Substitutions in an antibody Fv modelled against an archaeal GIY-YIG nuclease family protein

An arginine on one helix of the target, a GIY-YIG nuclease family protein from Archaea, faces several light-chain side chains of the starting antibody Fv. All structures and effects on binding described here are computed estimates, not measurements.

Target sequence: MEKDEIIKEIENRVNSAKEKKYTIWTIGITDNLKRRKKEHDNPKHWKDWKADTEEIARNVEKHFLDKRMKGDTGGGDTPNYVYIF

Starting Fv: VH: DVQLQESGPSLVKPSQTLSLTCSVTGDSVTSNLWSWIRKFPGNRLEYMGFVYYSGEVYYNPSLKSRISITRDTSKNQYYLDLNSVTTEDTATYYCANVQGEYWGQGTLVTVSA VL: DIVLTQSPATLSVTPGNSVSLSCRASQSVYFKLHWYQQKSHESPRLLIKYASILESGIPSRFSGSGSGTDFTLSINSVETEDFGMYFCQQINKLPLTFGGGTKLEIK

In silico complex, binder last:
């Protein structure tokens, strides 16, 4: 997916919640969705997207960190998946 | 109001196991990524490891099989065990969350005969 | 491991003047760099997260900039309570690593 497509889908997800706040969401990137989801105890509201490039994933992550989403750590060597929970 | 407090011995003999407790109040030990960090004499900081929400643990490879991090959800505590210590393990030990928002006060552990 | 090199090791400044502290990474950490302050006998205090985001409760005289391998912490009009150690930390790749620190002291 392109950067703007992922941003729009995340915005729709945030705006569809009862509380339309960025600060209640965690955003991160990973090269392994299954491992990362398990590390976070399979969060109930987990959503993820595959970015076309690592650069796209990192730009999406930065965009929402600037909007005060909570961040995460690491992501592997070539993270091209974006997730929120 | 989240608070972290380290507890344990301040003096450990070489070859023994260094064991520390972090008591968490104001948050659950299952609701954050909780870590151990140490500061050596000379201001060098080392990130030792952390526990994921699932209870799985990341360990710094530099500590290899010497380190163990565990938690007790009923006591709202998590623990550090560092085996086979030497004088090079003398440091101030901190518990903290991975994002660095909350830190304990730190505890100096001296490894000496 | 990603090595963070902080410079200068010691920086002497008269209160009221502005300073910049450098952190350089051995490989790109993108924007995933935090800055901490640590005063004597205190725990580290998070100042700046993700290179440029000011932590809640931190005075606006602190700011962060940079991306990739070169990062700067700026203190506009240093106050007496600002003296102490400053550390950068990368959170891009495990193991998480810290810089060696810069000591900010009174001139």
């Amino acid at each position: 997916m392109e950067k703007d497509e992922i941003i729009k889908e995340i915005e729709n997800r945030v705006n569809s919640a009862k509380e339309k706040k960025y600060t209640i969401w965690t955003i991160g990137i990973t090269d392994n969705l299954k491992r990362r989801k398990k590390e976070h105890d399979n969060p109930k509201h987990w959503k993820d997207w595959k970015a076309d490039t690592e650069e796209i994933a990192r730009n999406v992550e930065k965009h929402f960190l600037d909007k005060r989403m909570k961040g995460d750590t690491g992501g592997g060597d070539t993270p091209n998946y974006v997730y929120i929970f | 109001d989240v608070q972290l407090q380290e507890s344990g011995p301040s003096l450990v003999k070489p070859s023994q196991t260094l064991s520390l407790t972090c008591s968490v109040t104001g948050d659950s030990v299952t609701s954050n990524l909780w870590s151990w960090i140490r500061k050596f004499p000379g201001n060098r900081l080392e990130y030792m490891g952390f526990v994921y929400y699932s209870g799985e643990v990341y360990y710094n490879p530099s500590l290899k099989s010497r380190i163990s991090i565990t938690r007790d959800t009923s006591k709202n505590q998590y623990y550090l065990d560092l085996n086979s210590v030497t004088t090079e393990d003398t440091a101030t030990y901190y518990c903290a969350n991975v994002q660095g928002e909350y830190w304990g006060q730190g505890t100096l552990v001296t490894v000496s005969a | 491991d990603i090595v963070l090199t902080q410079s200068p090791a010691t920086l002497s400044v008269t209160p009221g003047n502005s300073v910049s502290l450098s952190c350089r990474a051995s490989q790109s950490v993108y924007f995933k760099l935090h800055w901490y302050q640590q005063k004597s006998h205190e725990s580290p205090r998070l100042l700046i997260k993700y290179a440029s985001i000011l932590e809640s409760g931190i005075p606006s005289r602190f700011s962060g900039s940079g991306s990739g391998t070169d990062f700067t912490l700026s203190i506009n009009s240093v106050e007496t309570e600002d003296f102490g150690m400053y550390f950068c930390q990368q959170i891009n790749k495990l193991p998480l690593t810290f810089g060696g620190g810069t000591k900010l002291e009174i001139k």

Heavy- and light-chain residues carry the prefixes H: and L:, target residues carry none, and numbering is sequential along each chain. The arginine is R58, and its helix continues through E61, K62, L65 and D66 toward a glycine-rich loop spanning K70 to G76. CDR-H2 meets a separate patch around E39 and H40. Each step modifies the working design, the best one so far.

Step 1. L:I53Y replaces a CDR-L2 isoleucine that rests against L65 and R68. The predicted affinity comes out behind that of the working design, and the substitution is dropped. The tyrosine contacts L65 and D66 and hydrogen bonds to D66, but L:L54 loses its backbone hydrogen bond to R68 and L:Y50 leaves G71. The bulky ring probably displaces its own loop.

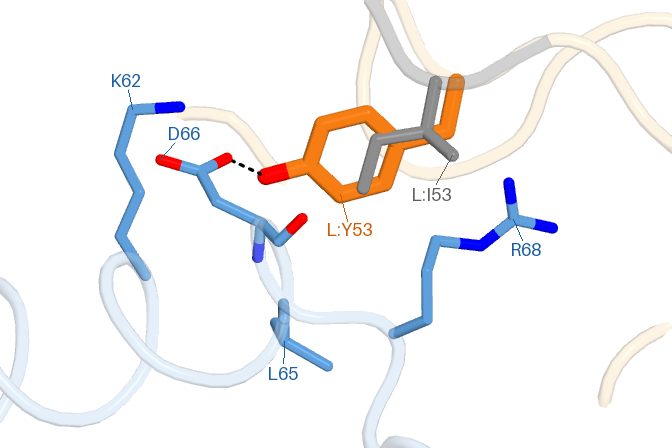
L:I53Y near K62, L65, D66 and R68, with the old side chain gray, the new one orange and target residues blue. Each close-up shows one of several predicted models, with close polar atoms joined by dashes; the discussion ignores those that don't recur across predictions.

Step 2. H:S54N alters a CDR-H2 serine that lies against E39 and D41 and hydrogen bonds to the E39 backbone. It is a non-event for predicted binding and is not kept. Asparagine preserves the backbone-to-backbone bond with E39 and trades the other bond for one to the K38 backbone, apparently an even exchange.

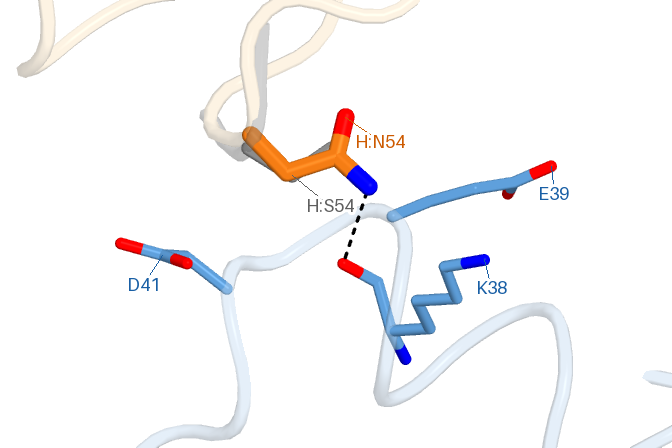
H:S54N with K38, E39 and D41.

Step 3. H:F50Y+H:Y53F+L:F31Y changes three aromatic residues. H:F50 grazes T73, H:Y53 contacts H40, F85 and the E39 backbone, and L:F31 lies across R58, E61, K62 and L65. The modelled interaction is essentially unaffected, so the working design stands. L:Y31 adds hydrogen bonds to E61 and the R58 backbone, H:F53 loses F85, and H:Y50 remains marginal. Gains and losses may cancel.

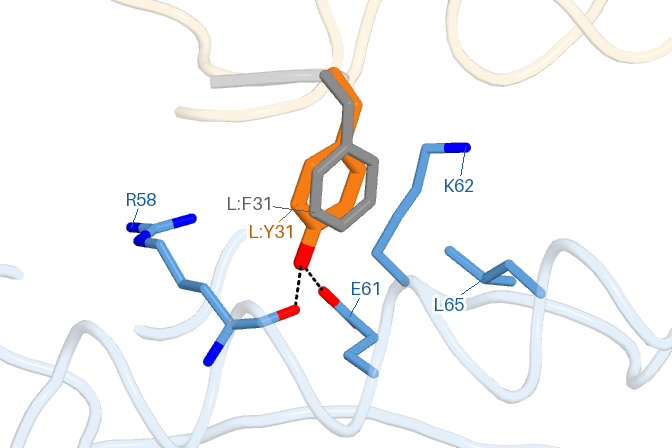
L:F31Y with R58, E61, K62 and L65.

Step 4. L:F31L puts leucine in place of the CDR-L1 ring that covers R58, E61, K62 and L65. The variant is predicted to underperform the working design and is discarded. Leucine reaches only K62. This stretch of helix seems to need a broad, flat ring against L65 and the hydrocarbon stems of its charged residues.

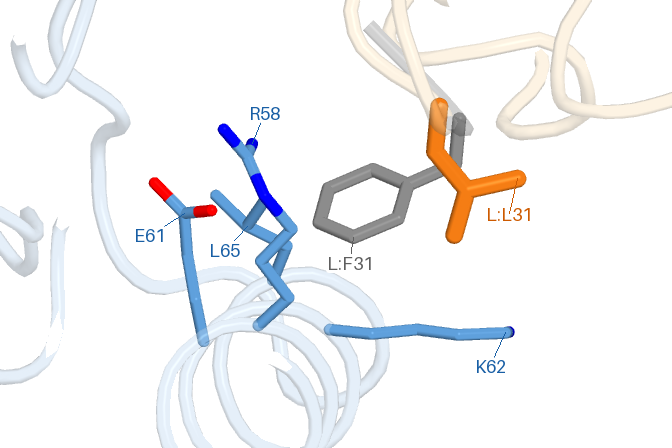
L:F31L with R58, E61, K62 and L65.

Step 5. L:N92D changes a CDR-L3 asparagine that hydrogen bonds to R58. The computed affinity comes out ahead, and the variant becomes the working design. Aspartate forms a salt bridge with R58 at almost no change in size. Charge pairing likely outweighs both the loss of a backbone bond between L:I91 and G74 and the new proximity of L:K93 to R58.

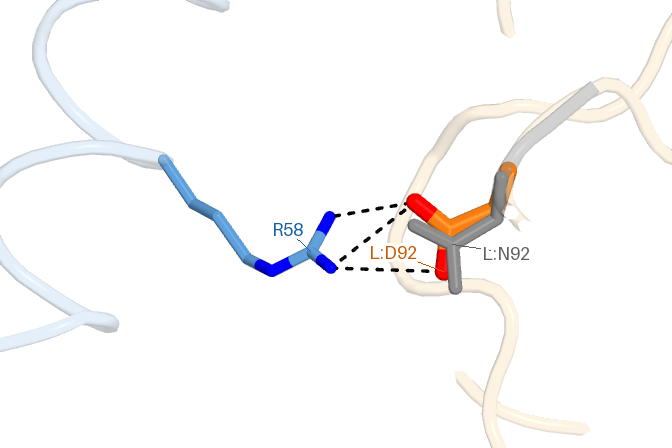
L:N92D with R58.

Step 6. L:K32A+L:K49W+L:Y50W replaces a lysine that pairs with E61 near R58, a framework lysine close to R68, and a tyrosine resting on L65. The set is a large loss for predicted binding and is rejected. L:A32 makes no stable contact, L:W49 only skims the target, and L:W50 meets E61 and L65, while L:F31 loses R58, E61 and L65. The missing salt bridge and crowding by tryptophan are both plausible causes and cannot be separated.

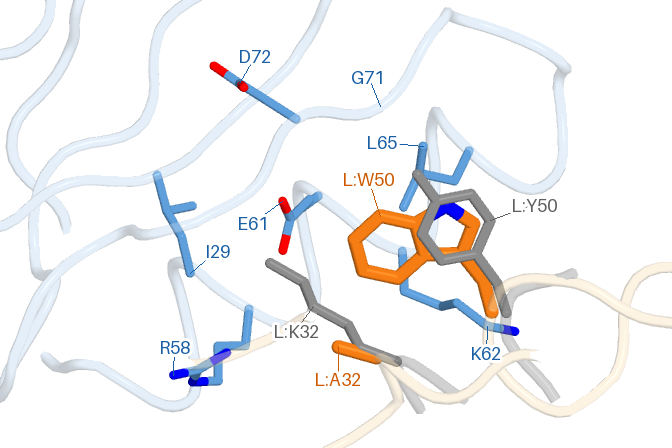
L:Y50W and L:K32A with I29, R58, E61, K62, L65, G71 and D72.

Step 7. L:Y30R replaces a CDR-L1 tyrosine that leans on R58. The predicted interaction suffers severely, and the tyrosine stays. The variant cannot be placed reliably, so its contacts are unknown. Removing a ring and bringing a positive charge beside R58 is presumably unfavorable.

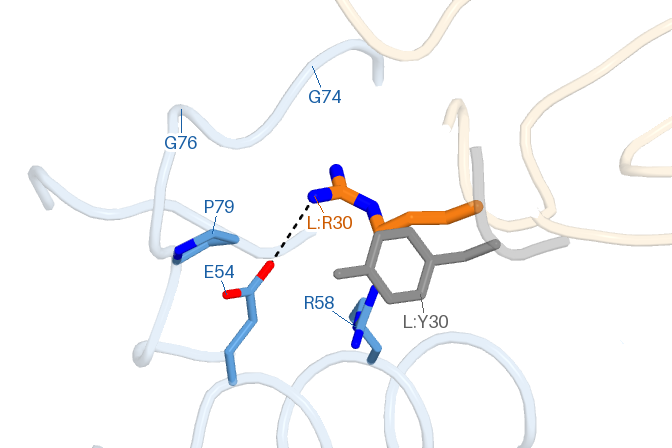
L:Y30R with E54, R58, G74, G76 and P79.

Step 8. H:E56Q neutralizes a CDR-H2 glutamate that only brushes K38 and E39. The variant is expected to match the working design and is not adopted. Glutamine is equally peripheral, which suggests that charge matters little here.

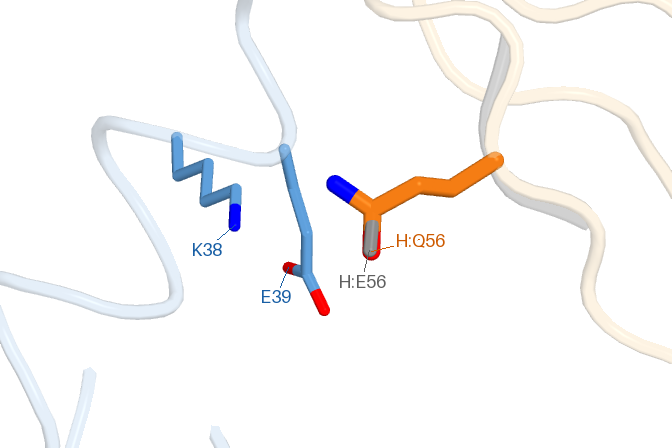
H:E56Q with K38 and E39.

Step 9. L:Y30F removes the hydroxyl from the ring lying against R58. The predicted affinity comes out even, and the working design is unchanged. Phenylalanine keeps the R58 contact. Together with step 7, this points to the ring as the useful part of the residue.

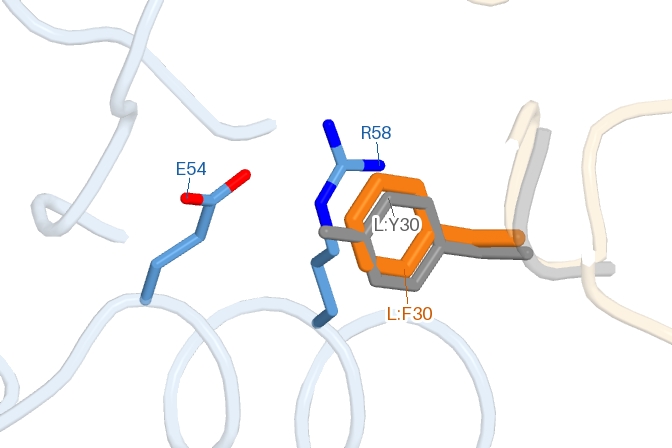
L:Y30F with E54 and R58.

Step 10. H:T30G+L:I53N+L:D92N changes a threonine without stable target contact, the isoleucine on L65 and R68, and the aspartate paired with R58. The combination is a loss for modelled binding and is dropped. H:G30 remains out of contact, L:N53 exchanges its packing for a hydrogen bond to D66, and L:N92 keeps only a hydrogen bond to R58. Undoing step 5 probably contributes, though the other substitutions may too.

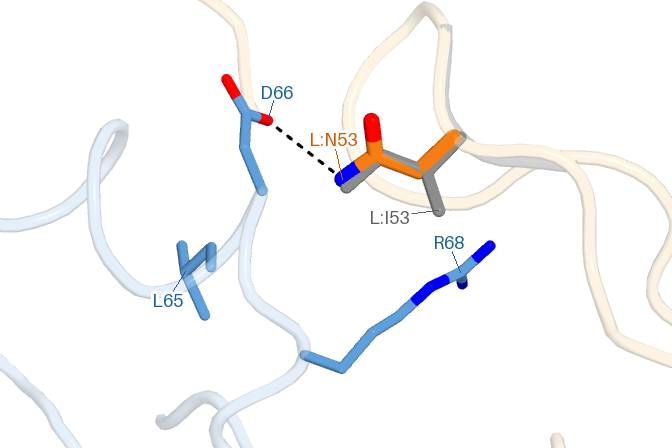
L:I53N with L65, D66 and R68.

Step 11. H:F50A truncates a CDR-H2 phenylalanine that scarcely reaches T73. The computed interaction suffers, so the phenylalanine is retained. Alanine has no stable target contact, but losing so slight a touch hardly explains the result. The ring may support the surrounding loops, as tyrosine could also do in step 3.

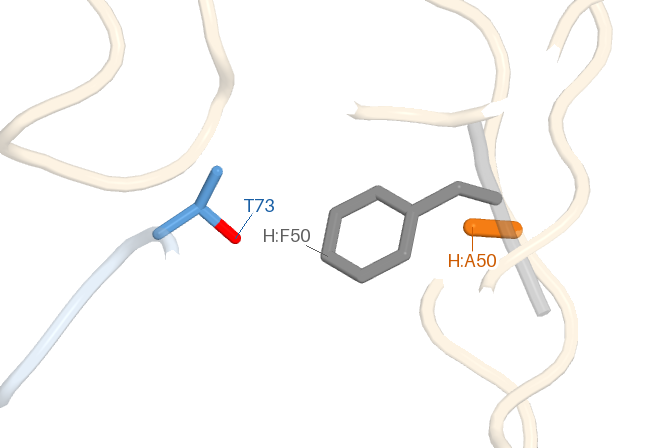
H:F50A with T73.

Step 12. H:Q99R lengthens a CDR-H3 residue that, in the working design, only skims G71 and D72. The variant is predicted to outbind that design and replaces it. Arginine lies along K70 and hydrogen bonds to T26 and the G71 backbone, and H:L33 gains contact with H40. Its reach and multiple hydrogen-bond donors likely suit the exposed backbone of this loop.

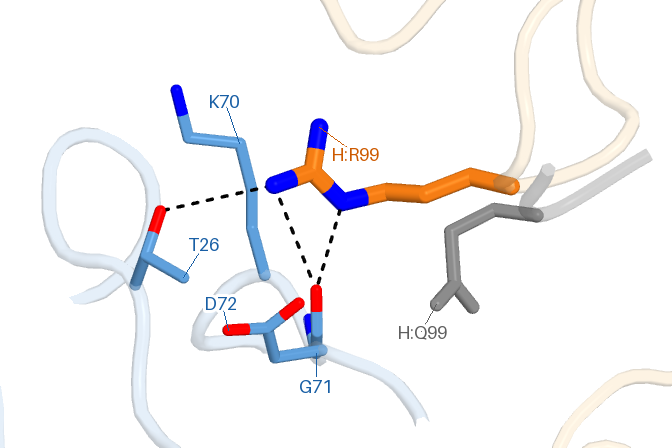
H:Q99R with T26, K70, G71 and D72.

Step 13. L:I91S shrinks a CDR-L3 isoleucine whose backbone hydrogen bonds to T73. The modelled affinity comes out level with that of the working design, and the substitution is not kept. Serine retains that bond and adds a backbone bond with G74, while L:K93 loses one to G76. Contact here appears to depend mainly on the backbone.

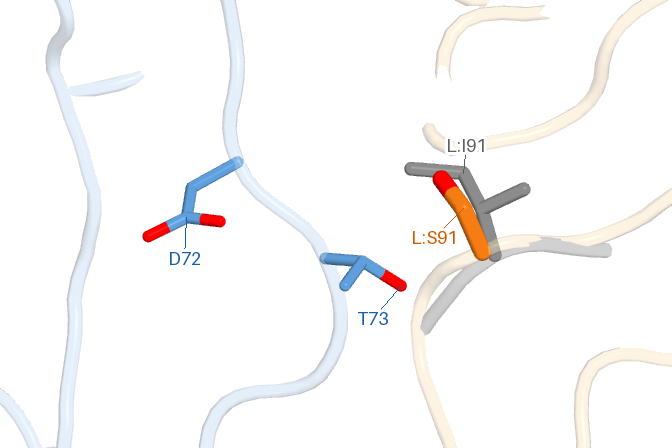
L:I91S with D72 and T73.

Step 14. L:F31Y+L:I53L+L:I91D changes the ring across the R58 helix, the isoleucine on L65 and R68, and the residue bonded to T73. The set is a gain for predicted binding and is carried forward. L:Y31 keeps the ring's contacts and adds hydrogen bonds to E61 and the R58 backbone. L:L53 shifts to D66, L:D91 bonds backbone to backbone with G74, and L:K32 moves away from R58 and bonds to the D72 backbone. No single substitution can be credited, particularly as L:F31Y also appears in the neutral step 3.

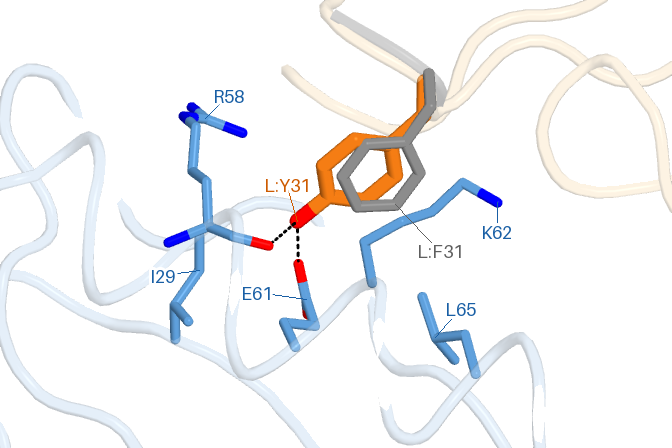
L:F31Y with I29, R58, E61, K62 and L65.

Step 15. H:Y52D replaces a CDR-H2 tyrosine that rests on E39. The predicted interaction suffers heavily, and the variant is rejected. Aspartate still touches E39 but sets one negative charge against another. H:L33 loses H40, H:Y53 loses F85, and H:S54 loses one bond to the E39 backbone. Repulsion and the missing ring probably loosen the whole patch.

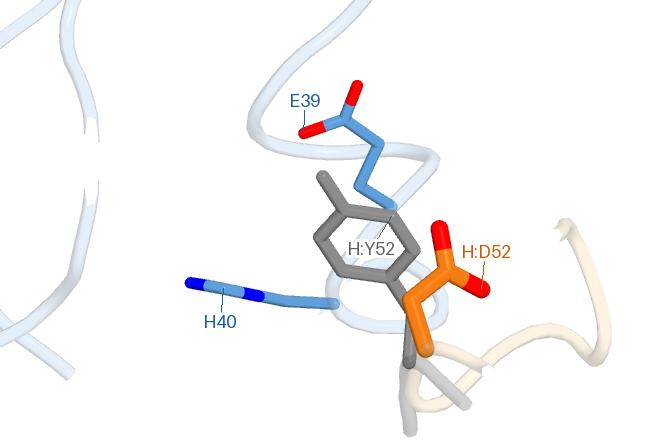
H:Y52D with E39 and H40.

The best design is that of step 14, which carries H:Q99R+L:F31Y+L:I53L+L:I91D+L:N92D. It is predicted to bind far better than the starting Fv, with a confidently modelled interface.

Final Fv: VH: DVQLQESGPSLVKPSQTLSLTCSVTGDSVTSNLWSWIRKFPGNRLEYMGFVYYSGEVYYNPSLKSRISITRDTSKNQYYLDLNSVTTEDTATYYCANVRGEYWGQGTLVTVSA VL: DIVLTQSPATLSVTPGNSVSLSCRASQSVYYKLHWYQQKSHESPRLLIKYASLLESGIPSRFSGSGSGTDFTLSINSVETEDFGMYFCQQDDKLPLTFGGGTKLEIK

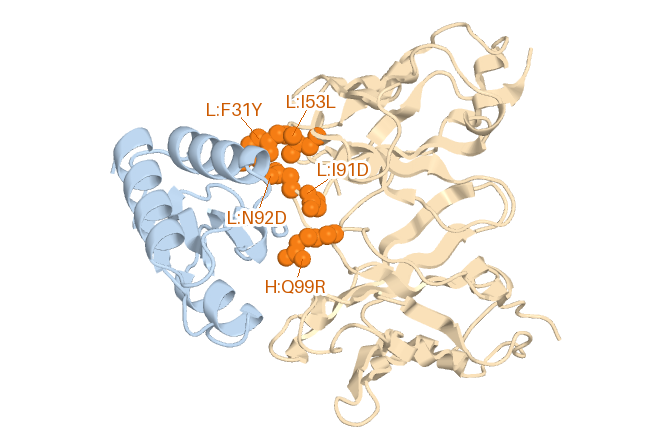
The final complex, with the target pale blue, the binder pale orange and side chains that differ from the start shown as orange spheres.

Along the R58 helix, the predictions favor aromatic rings at L:30 and L:31 and an aspartate at L:92 to pair with R58. The best design also keeps L:K32 paired with E61 and L:Y50 on L65, although neither is tested alone. At the glycine-rich loop, the predictions favor arginine at H:99, while L:91 binds through its backbone and tolerates varied side chains. Around E39 and H40, they favor tyrosine at H:52, accept serine or asparagine at H:54, and prefer a ring at H:50 despite its slight contact. An aliphatic residue appears the safer choice at L:53.

The predictions argue against a positive charge at L:30 beside R58, a negative charge at H:52 beside E39, smaller side chains at L:31 or H:50, tyrosine at L:53, and the combination of removing L:K32 and placing tryptophans at L:49 and L:50.